# Nanobody design against a DUF2789 domain-containing protein

The target is a DUF2789 domain-containing protein from Pseudomonadaceae.

Target sequence: MEMPIHKLSTLFDQLGLKSDPASIDAFIGSHMLPDGIKVSEAPFWSPSQAALLKEELLDDADWAPIVDELNERLHPRH

Starting nanobody, numbered sequentially along its chain: EVQLVESGGGLVQAGGSLGLSCSASGLTSRVNTMGWYRQAPGKQREFVARIYALGNADYADTVKGRFTISRDNAKNTVYLQMNSLKPEDTAVYYCSSETFSGTHYWGQGTLVTVSS

In silico complex, binder last:
Amino acid sequence: MEMPIHKLSTLFDQLGLKSDPASIDAFIGSHMLPDGIKVSEAPFWSPSQAALLKEELLDDADWAPIVDELNERLHPRH
Amino acid sequence: EVQLVESGGGLVQAGGSLGLSCSASGLTSRVNTMGWYRQAPGKQREFVARIYALGNADYADTVKGRFTISRDNAKNTVYLQMNSLKPEDTAVYYCSSETFSGTHYWGQGTLVTVSS
Repeated sequence: MEMPIHKLSTLFDQLGLKSDPASIDAFIGSHMLPDGIKVSEAPFWSPSQAALLKEELLDDADWAPIVDELNERLHPRH
Repeated sequence: EVQLVESGGGLVQAGGSLGLSCSASGLTSRVNTMGWYRQAPGKQREFVARIYALGNADYADTVKGRFTISRDNAKNTVYLQMNSLKPEDTAVYYCSSETFSGTHYWGQGTLVTVSS
């Protein structure tokens, strides 16, 4: 299993986001989602980012687990 | 089977421009990073530019402002527009595709010669 932060940085690159560890932490800390809202439906994506997530990344066996990890990171722990 | 085929290389005078293209086939993922690297004689292959799925790009400092990478996802093709060429830009230019795991696929290379 590859390191989680390395995989998140690759996802951030594809989404056009700053992908260094500090920028990833800052993004997560400022974009927390309420329970019941999936990352793919989040309101803060541009239309092209939302389309990439819904139409390409979630249907890809390599990318879908990384999107799921971002989703988990964006939700409060219970 | 992944195949990357470069074209557009040639001889150009310093200060001139040249456009490279790379046609890709056999890629199994629609989300990939495409790029260009170059290797001058006696030197290590070095990064030139890469482009991500949404069209955002990174450039080596030595080419920023002079080179532009772009892609046409419908044709599975990546381009490198090289302007204000210098003799130190002389190299074999390689197209690359980087997989999810960081493995690179490489084309055969196309020679760019910039005369002074």

All structures here are predicted, and every outcome is computed from their interfaces rather than measured.

1. The mutant Y52W scores about level with the starting design, which remains the running best. In the binder's CDR2, Y52 lies against target D13 and Q14, and tryptophan covers the same residues with its larger ring. Elsewhere, binder S29 loses its hydrogen bond to target D60, and binder F100 trades target K7 and I66 for H6. The extra aromatic surface appears to be tolerated without finding a new partner.

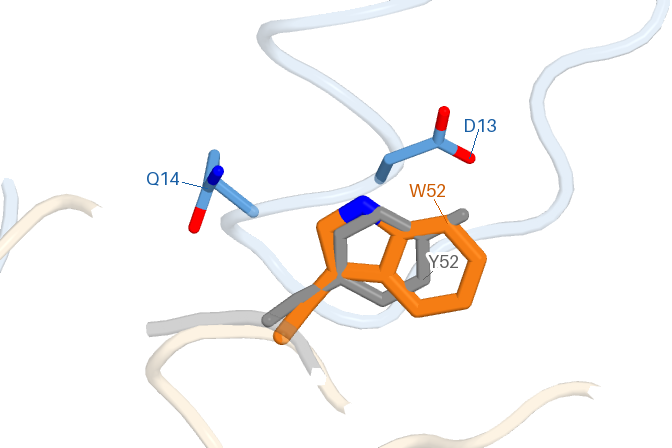
Binder Y52W beside target D13 and Q14, with the old side chain in gray, the new one in orange and target residues in blue. Throughout, dashed lines are the polar contacts of just the one model drawn; the text goes by what most predictions agree on, which may be fewer bonds.

2. For F100N, in CDR3, the predicted effect is neutral, and the running best is unchanged. The binder's phenylalanine rests against target K7, D62, W63 and I66. Asparagine keeps the contact with W63, gives up the others and hydrogen-bonds to target T10. A small polar residue can stand in for the ring, which suggests that this site does not depend on aromatic bulk.

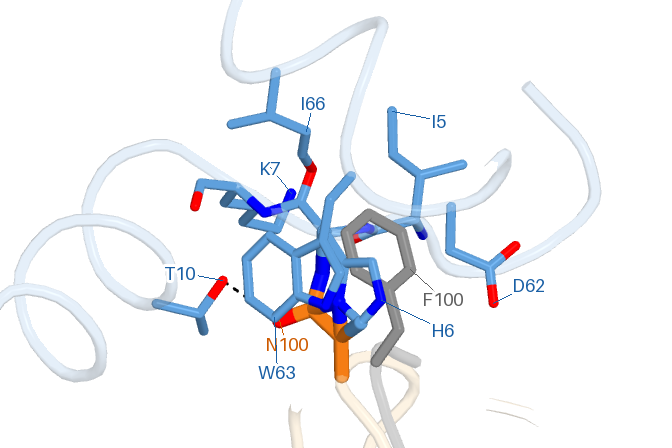
Binder F100N with target K7, T10, D62, W63 and I66.

3. S29N, in CDR1, scores above the running best and takes its place. Binder S29 hydrogen-bonds to D60 in an acidic loop of the target, and asparagine keeps that bond while also reaching D62. Its amide extends farther than the serine hydroxyl and can donate hydrogen bonds to neighboring carboxylates, a plausible source of the gain. N29 is carried forward.

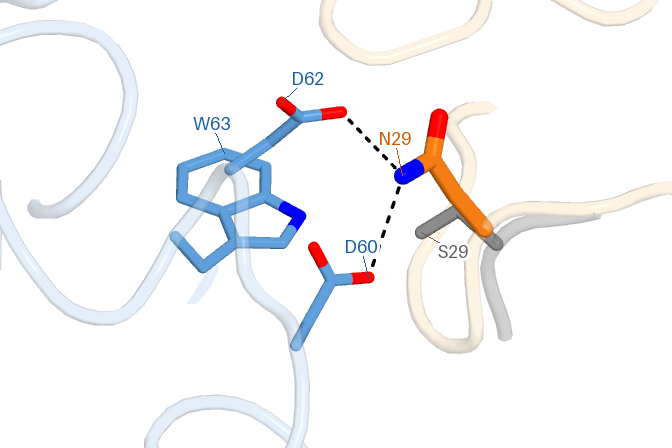
Binder S29N near target D60, D62 and W63.

4. The predicted effect of Y52F is negative, so the running best keeps its tyrosine. Phenylalanine lacks only the hydroxyl and still lies against target D13 and Q14. The visible loss comes in another loop, where binder N29 no longer bonds to target D62. The contacts at position 52 itself do not explain the decline.

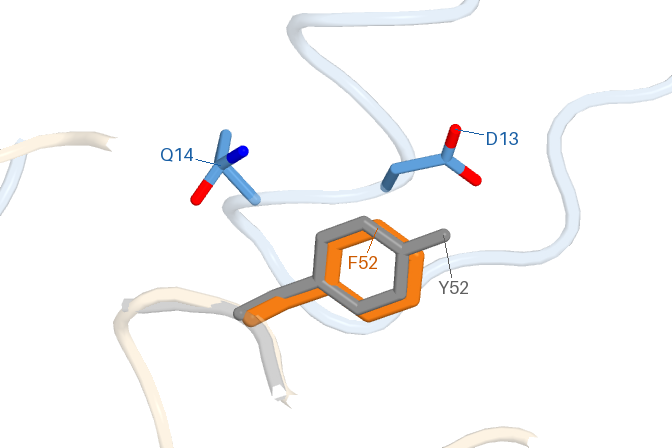
Binder Y52F next to target D13 and Q14.

5. V31M scores far below the running best and is set aside. In CDR1, binder V31 nestles among target Q14, L57 and W63, whereas methionine touches target L52 and E56 and the whole binder shifts. Binder N29 loses its bonds to target D60 and D62, and binder A53 leaves target L52. Binder F100 gains contacts with target H6 and Q14, but binder D58 comes close to the like-charged target D13. The site probably suits a compact nonpolar group and cannot take the longer chain in the original pose.

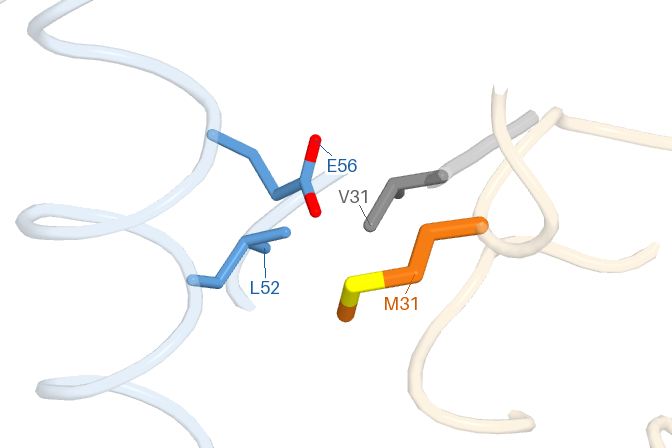
Binder V31M with target L52 and E56, the old binder laid onto the new pose.

6. With F100I the predicted effect is positive, and the running best becomes S29N+F100I. Like the phenylalanine before it, isoleucine contacts target D62, W63 and I66, and it adds T10. Binder N29 also settles against target D60. A smaller aliphatic side chain may fit this partly nonpolar surface more comfortably than a broad ring.

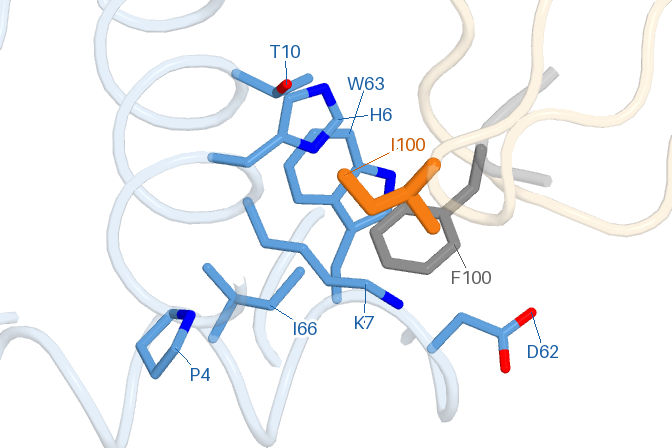
Binder F100I among target K7, T10, D62, W63 and I66.

7. T33S, in CDR1, scores below the running best and is not kept. Binder T33 hydrogen-bonds to target Q14, but serine only grazes that residue. New contacts appear, including bonds from the backbone of binder V31 to target Q14 and from binder N56 to the backbone of target L17. Against these, binder N29 loses its bond to target D62 and its packing on D60, and binder R30 releases the backbone of target E55. Both side chains have a hydroxyl, so threonine's methyl probably helps hold it in position.

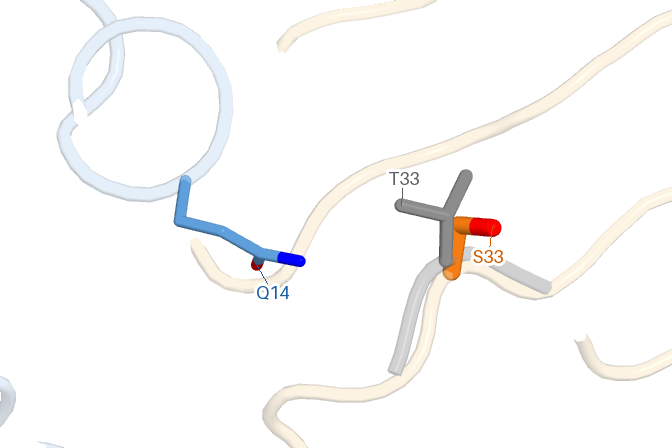
Binder T33S and target Q14.

8. N29H has a negative predicted effect, leaving asparagine in the running best. Histidine preserves the hydrogen bonds to target D60 and D62 and even adds packing against D62. Its neighbor, binder R30, however, loses contact with target D59 and its bonds to D60 and the E55 backbone, while binder V31 picks up target E56. The bulkier ring may satisfy the aspartates at the arginine's expense, so a replacement has to be judged together with its neighbors.

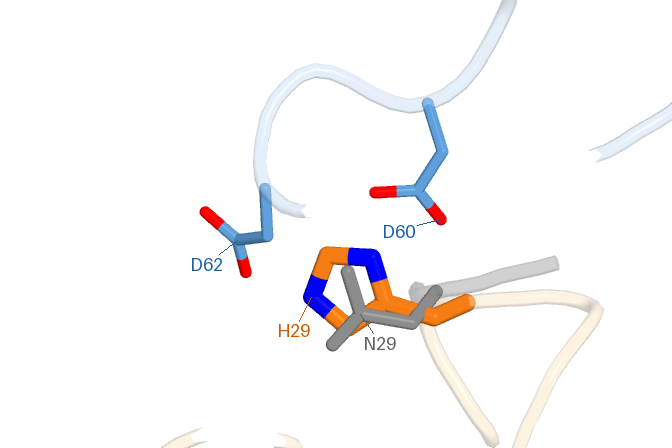
Binder N29H facing target D60 and D62.

9. T33E scores far below the running best and is discarded. The binder's threonine bonds to target Q14, but with glutamate there is no reliably predicted arrangement of the complex, so no new contacts can be described. One possible reason is that a longer, negatively charged side chain fits poorly in a close interface with an already acidic target.

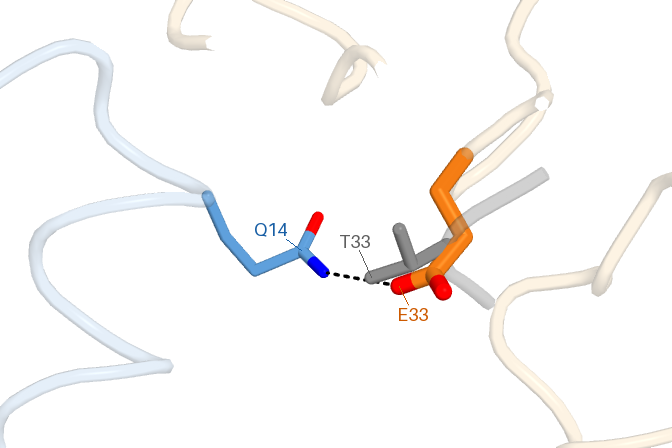
Binder T33E shown with target Q14.

10. For L54V, in CDR2, the predicted effect is strongly negative, and leucine stays. Binder L54 spans target L15, S48, Q49 and L52. Valine gains packing and a backbone-to-backbone hydrogen bond with target Q14, but no longer reaches target L52. In CDR1, binder V31 gains target E56, while R30 loosens its hold on target E55 and E56, and N29 on D60. Valine is nonpolar too, so leucine's extra length is probably what lets it fill this patch.

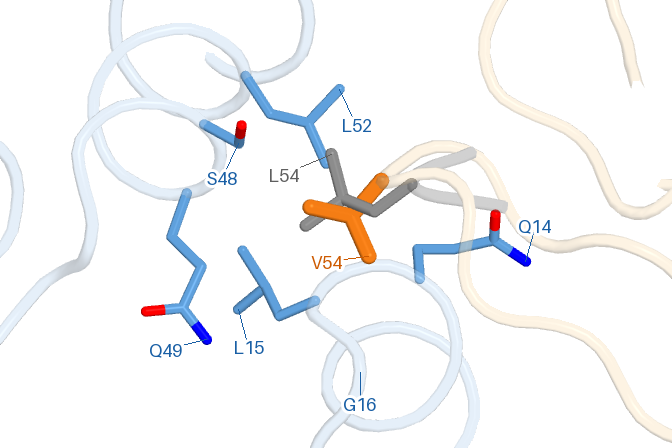
Binder L54V with target Q14, L15, S48, Q49 and L52.

11. R30I falls far below the running best in score, and the arginine is retained. From CDR1, binder R30 forms a salt bridge with target E56, bonds to the backbone of E55, lies along E56, D59 and D60, and bonds to D60 through its own backbone. Isoleucine keeps only the packing on E56. Binder N29 also loosens from target D60 and D62, and binder A53 loses its packing on target Q14. This acidic stretch appears to call for a long, positively charged hydrogen-bond donor.

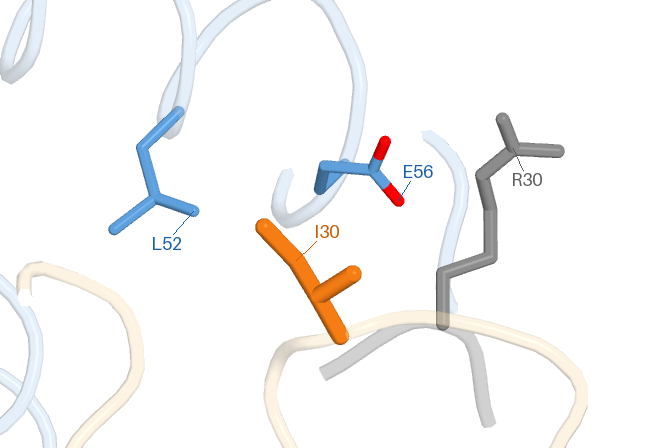
Binder R30I near target L52 and E56, with the old binder superimposed on the new pose.

12. The mutant N56G scores below the running best and is dropped. In CDR2, binder N56 hydrogen-bonds to the backbone of target D13, whereas glycine makes no consistent contact with the target. The bond from binder R30 to the backbone of target E55 also disappears. The likely cost is the missing amide, and glycine's flexibility may loosen the loop as well.

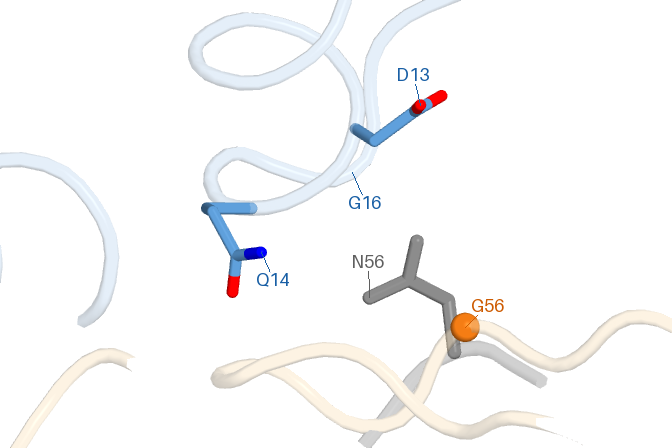
Binder N56G alongside target D13, Q14 and G16.

13. The predicted effect of I100P is positive, making S29N+F100P the running best. Binder I100 touches target T10, D62, W63 and I66, while proline keeps only D62 and W63. The contacts alone therefore do not account for the improvement. Proline restricts the backbone and may hold CDR3 in a suitable shape, while still offering a small nonpolar surface to the target's tryptophan.

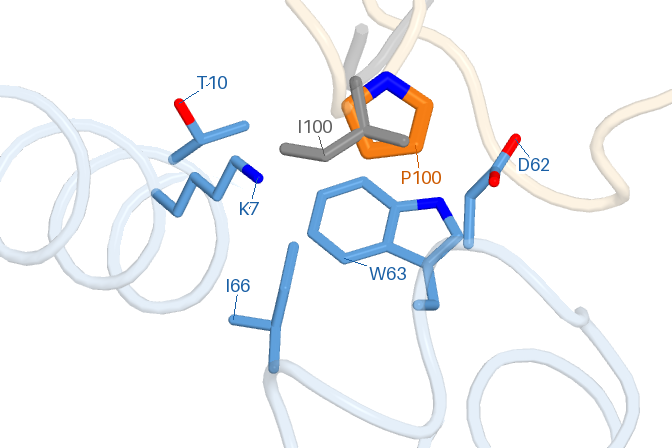
Binder I100P with target T10, D62, W63 and I66.

14. Y52F, now made alongside N29 and P100, scores about the same as the running best, which keeps Y52. Either ring lies against target D13 and Q14, and this time nothing changes elsewhere. The same replacement was unfavorable in mutant 4, so its effect may depend on the rest of the binder or reflect variation between predictions. The hydroxyl does not appear consistently necessary.

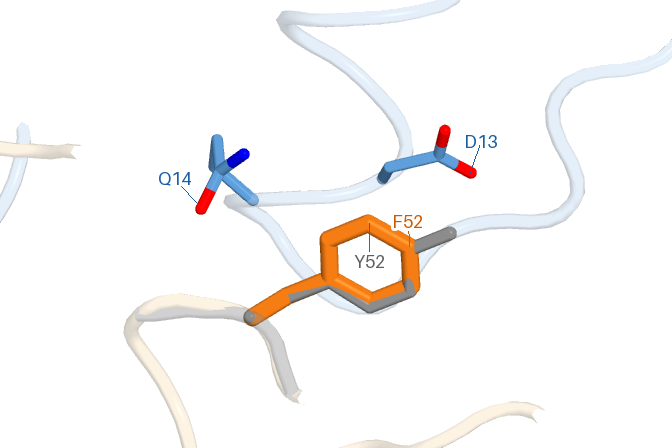
Binder Y52F against target D13 and Q14.

15. L54A has a strongly negative predicted effect and is not carried forward. Of the leucine's partners, target L15, S48, Q49 and L52, alanine retains only L15. Like valine, it gains a backbone-to-backbone hydrogen bond with target Q14, and again the bond does not compensate. Both shorter side chains lose target L52, supporting the inference that this position must reach across the whole patch.

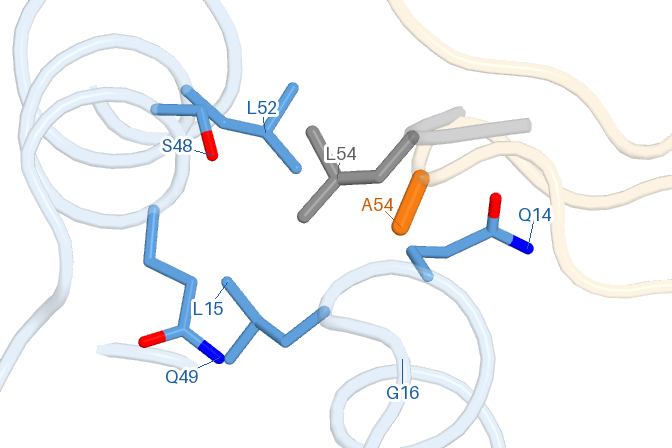
Binder L54A with target Q14, L15, S48, Q49 and L52.

16. T33F scores far below the running best, so threonine remains. Phenylalanine gives up the hydrogen bond to target Q14 and lies against target P4, T10 and W63, with the binder in a shifted pose. The backbones of binder V31 and L54 now bond to target Q14, and that of R30 to target E56. Binder N29, however, loosens from target D60 and D62, and R30 loses the target E55 backbone. Taken with serine and glutamate, this suggests that the site needs both threonine's compact shape and its hydroxyl.

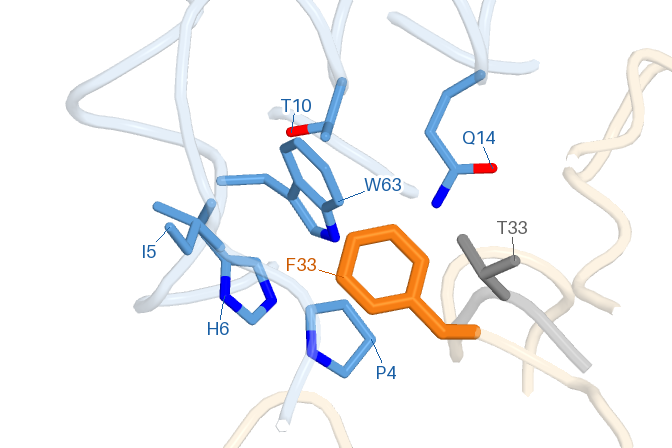
Binder F33 of the T33F mutant among target P4, T10, Q14 and W63.

17. With N56I the predicted effect is strongly negative, and the running best stands. Isoleucine touches target G16, but its side chain cannot reproduce the bond from binder N56 to the backbone of target D13. Binder R30 also loses its bond to the target E55 backbone and its packing on D60. Glycine and isoleucine both forfeit the D13 bond, and the larger penalty here may come from placing a branched nonpolar group beside polar backbone atoms.

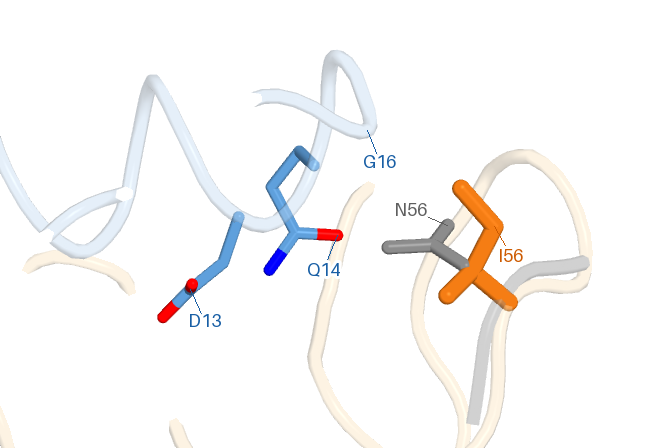
Binder N56I near target D13, Q14 and G16.

18. V31T scores far below the running best and is not adopted. Binder V31 sits against target Q14, L57 and W63, with its backbone hydrogen-bonded to W63. With threonine, the prediction yields no dependable placement of the binder, so new contacts cannot be assigned. The two residues are nearly the same shape, which points to the cost of putting a hydroxyl in a largely nonpolar site. Together with methionine, this suggests that both size and polarity matter here.

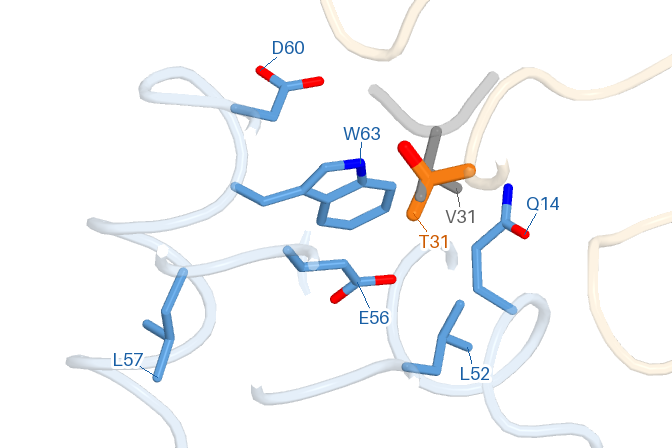
Binder V31T shown with target Q14, L57 and W63 and their neighbors.

The overall best design is S29N+F100P, which scores far above the starting nanobody and has a confidently predicted interface.

Final sequence: EVQLVESGGGLVQAGGSLGLSCSASGLTNRVNTMGWYRQAPGKQREFVARIYALGNADYADTVKGRFTISRDNAKNTVYLQMNSLKPEDTAVYYCSSETPSGTHYWGQGTLVTVSS

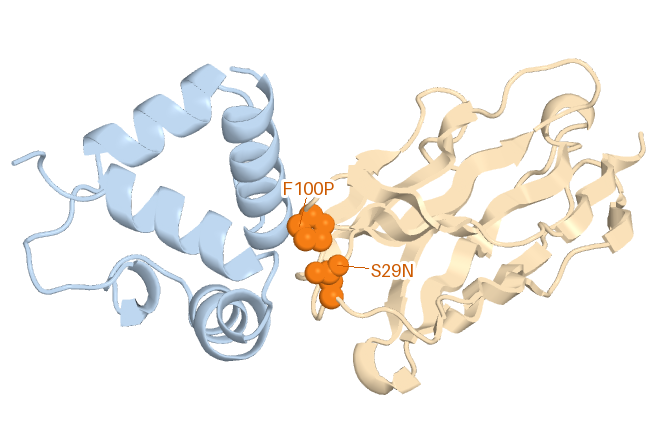
The whole final complex, with the target in pale blue, the binder in pale orange and the side chains that differ from the start as orange spheres.

The predictions favor a binder that meets the target's acidic stretch with hydrogen-bond donors and positive charge from CDR1. Asparagine at binder position 29 links target D60 and D62, and arginine at 30 pairs with target E56 while reaching E55, D59 and D60. Beside them, position 31 is best served by a compact, nonpolar valine against target Q14, L57 and W63, and position 33 by a threonine bonded to target Q14.

In CDR2, the predictions favor leucine at binder position 54, long enough to span target L15, S48, Q49 and L52, and asparagine at 56 to bond to the target D13 backbone. Binder A53, never varied, also bonds to target Q14 through its backbone. Position 52 is more tolerant among aromatic residues, with nothing tried improving on tyrosine. In CDR3, position 100 does best with a compact proline against target D62 and W63, with isoleucine also preferred to phenylalanine.

The changes predicted to be unfavorable are a bulky ring at binder position 29, loss of the arginine at 30, added length or polarity at 31, serine or a large or acidic residue at 33, a shorter side chain at 54, and loss of the amide at 56. New contacts are not enough by themselves, and in these models they rarely pay when they come with a weaker hold of binder N29 and R30 on the target's acidic stretch.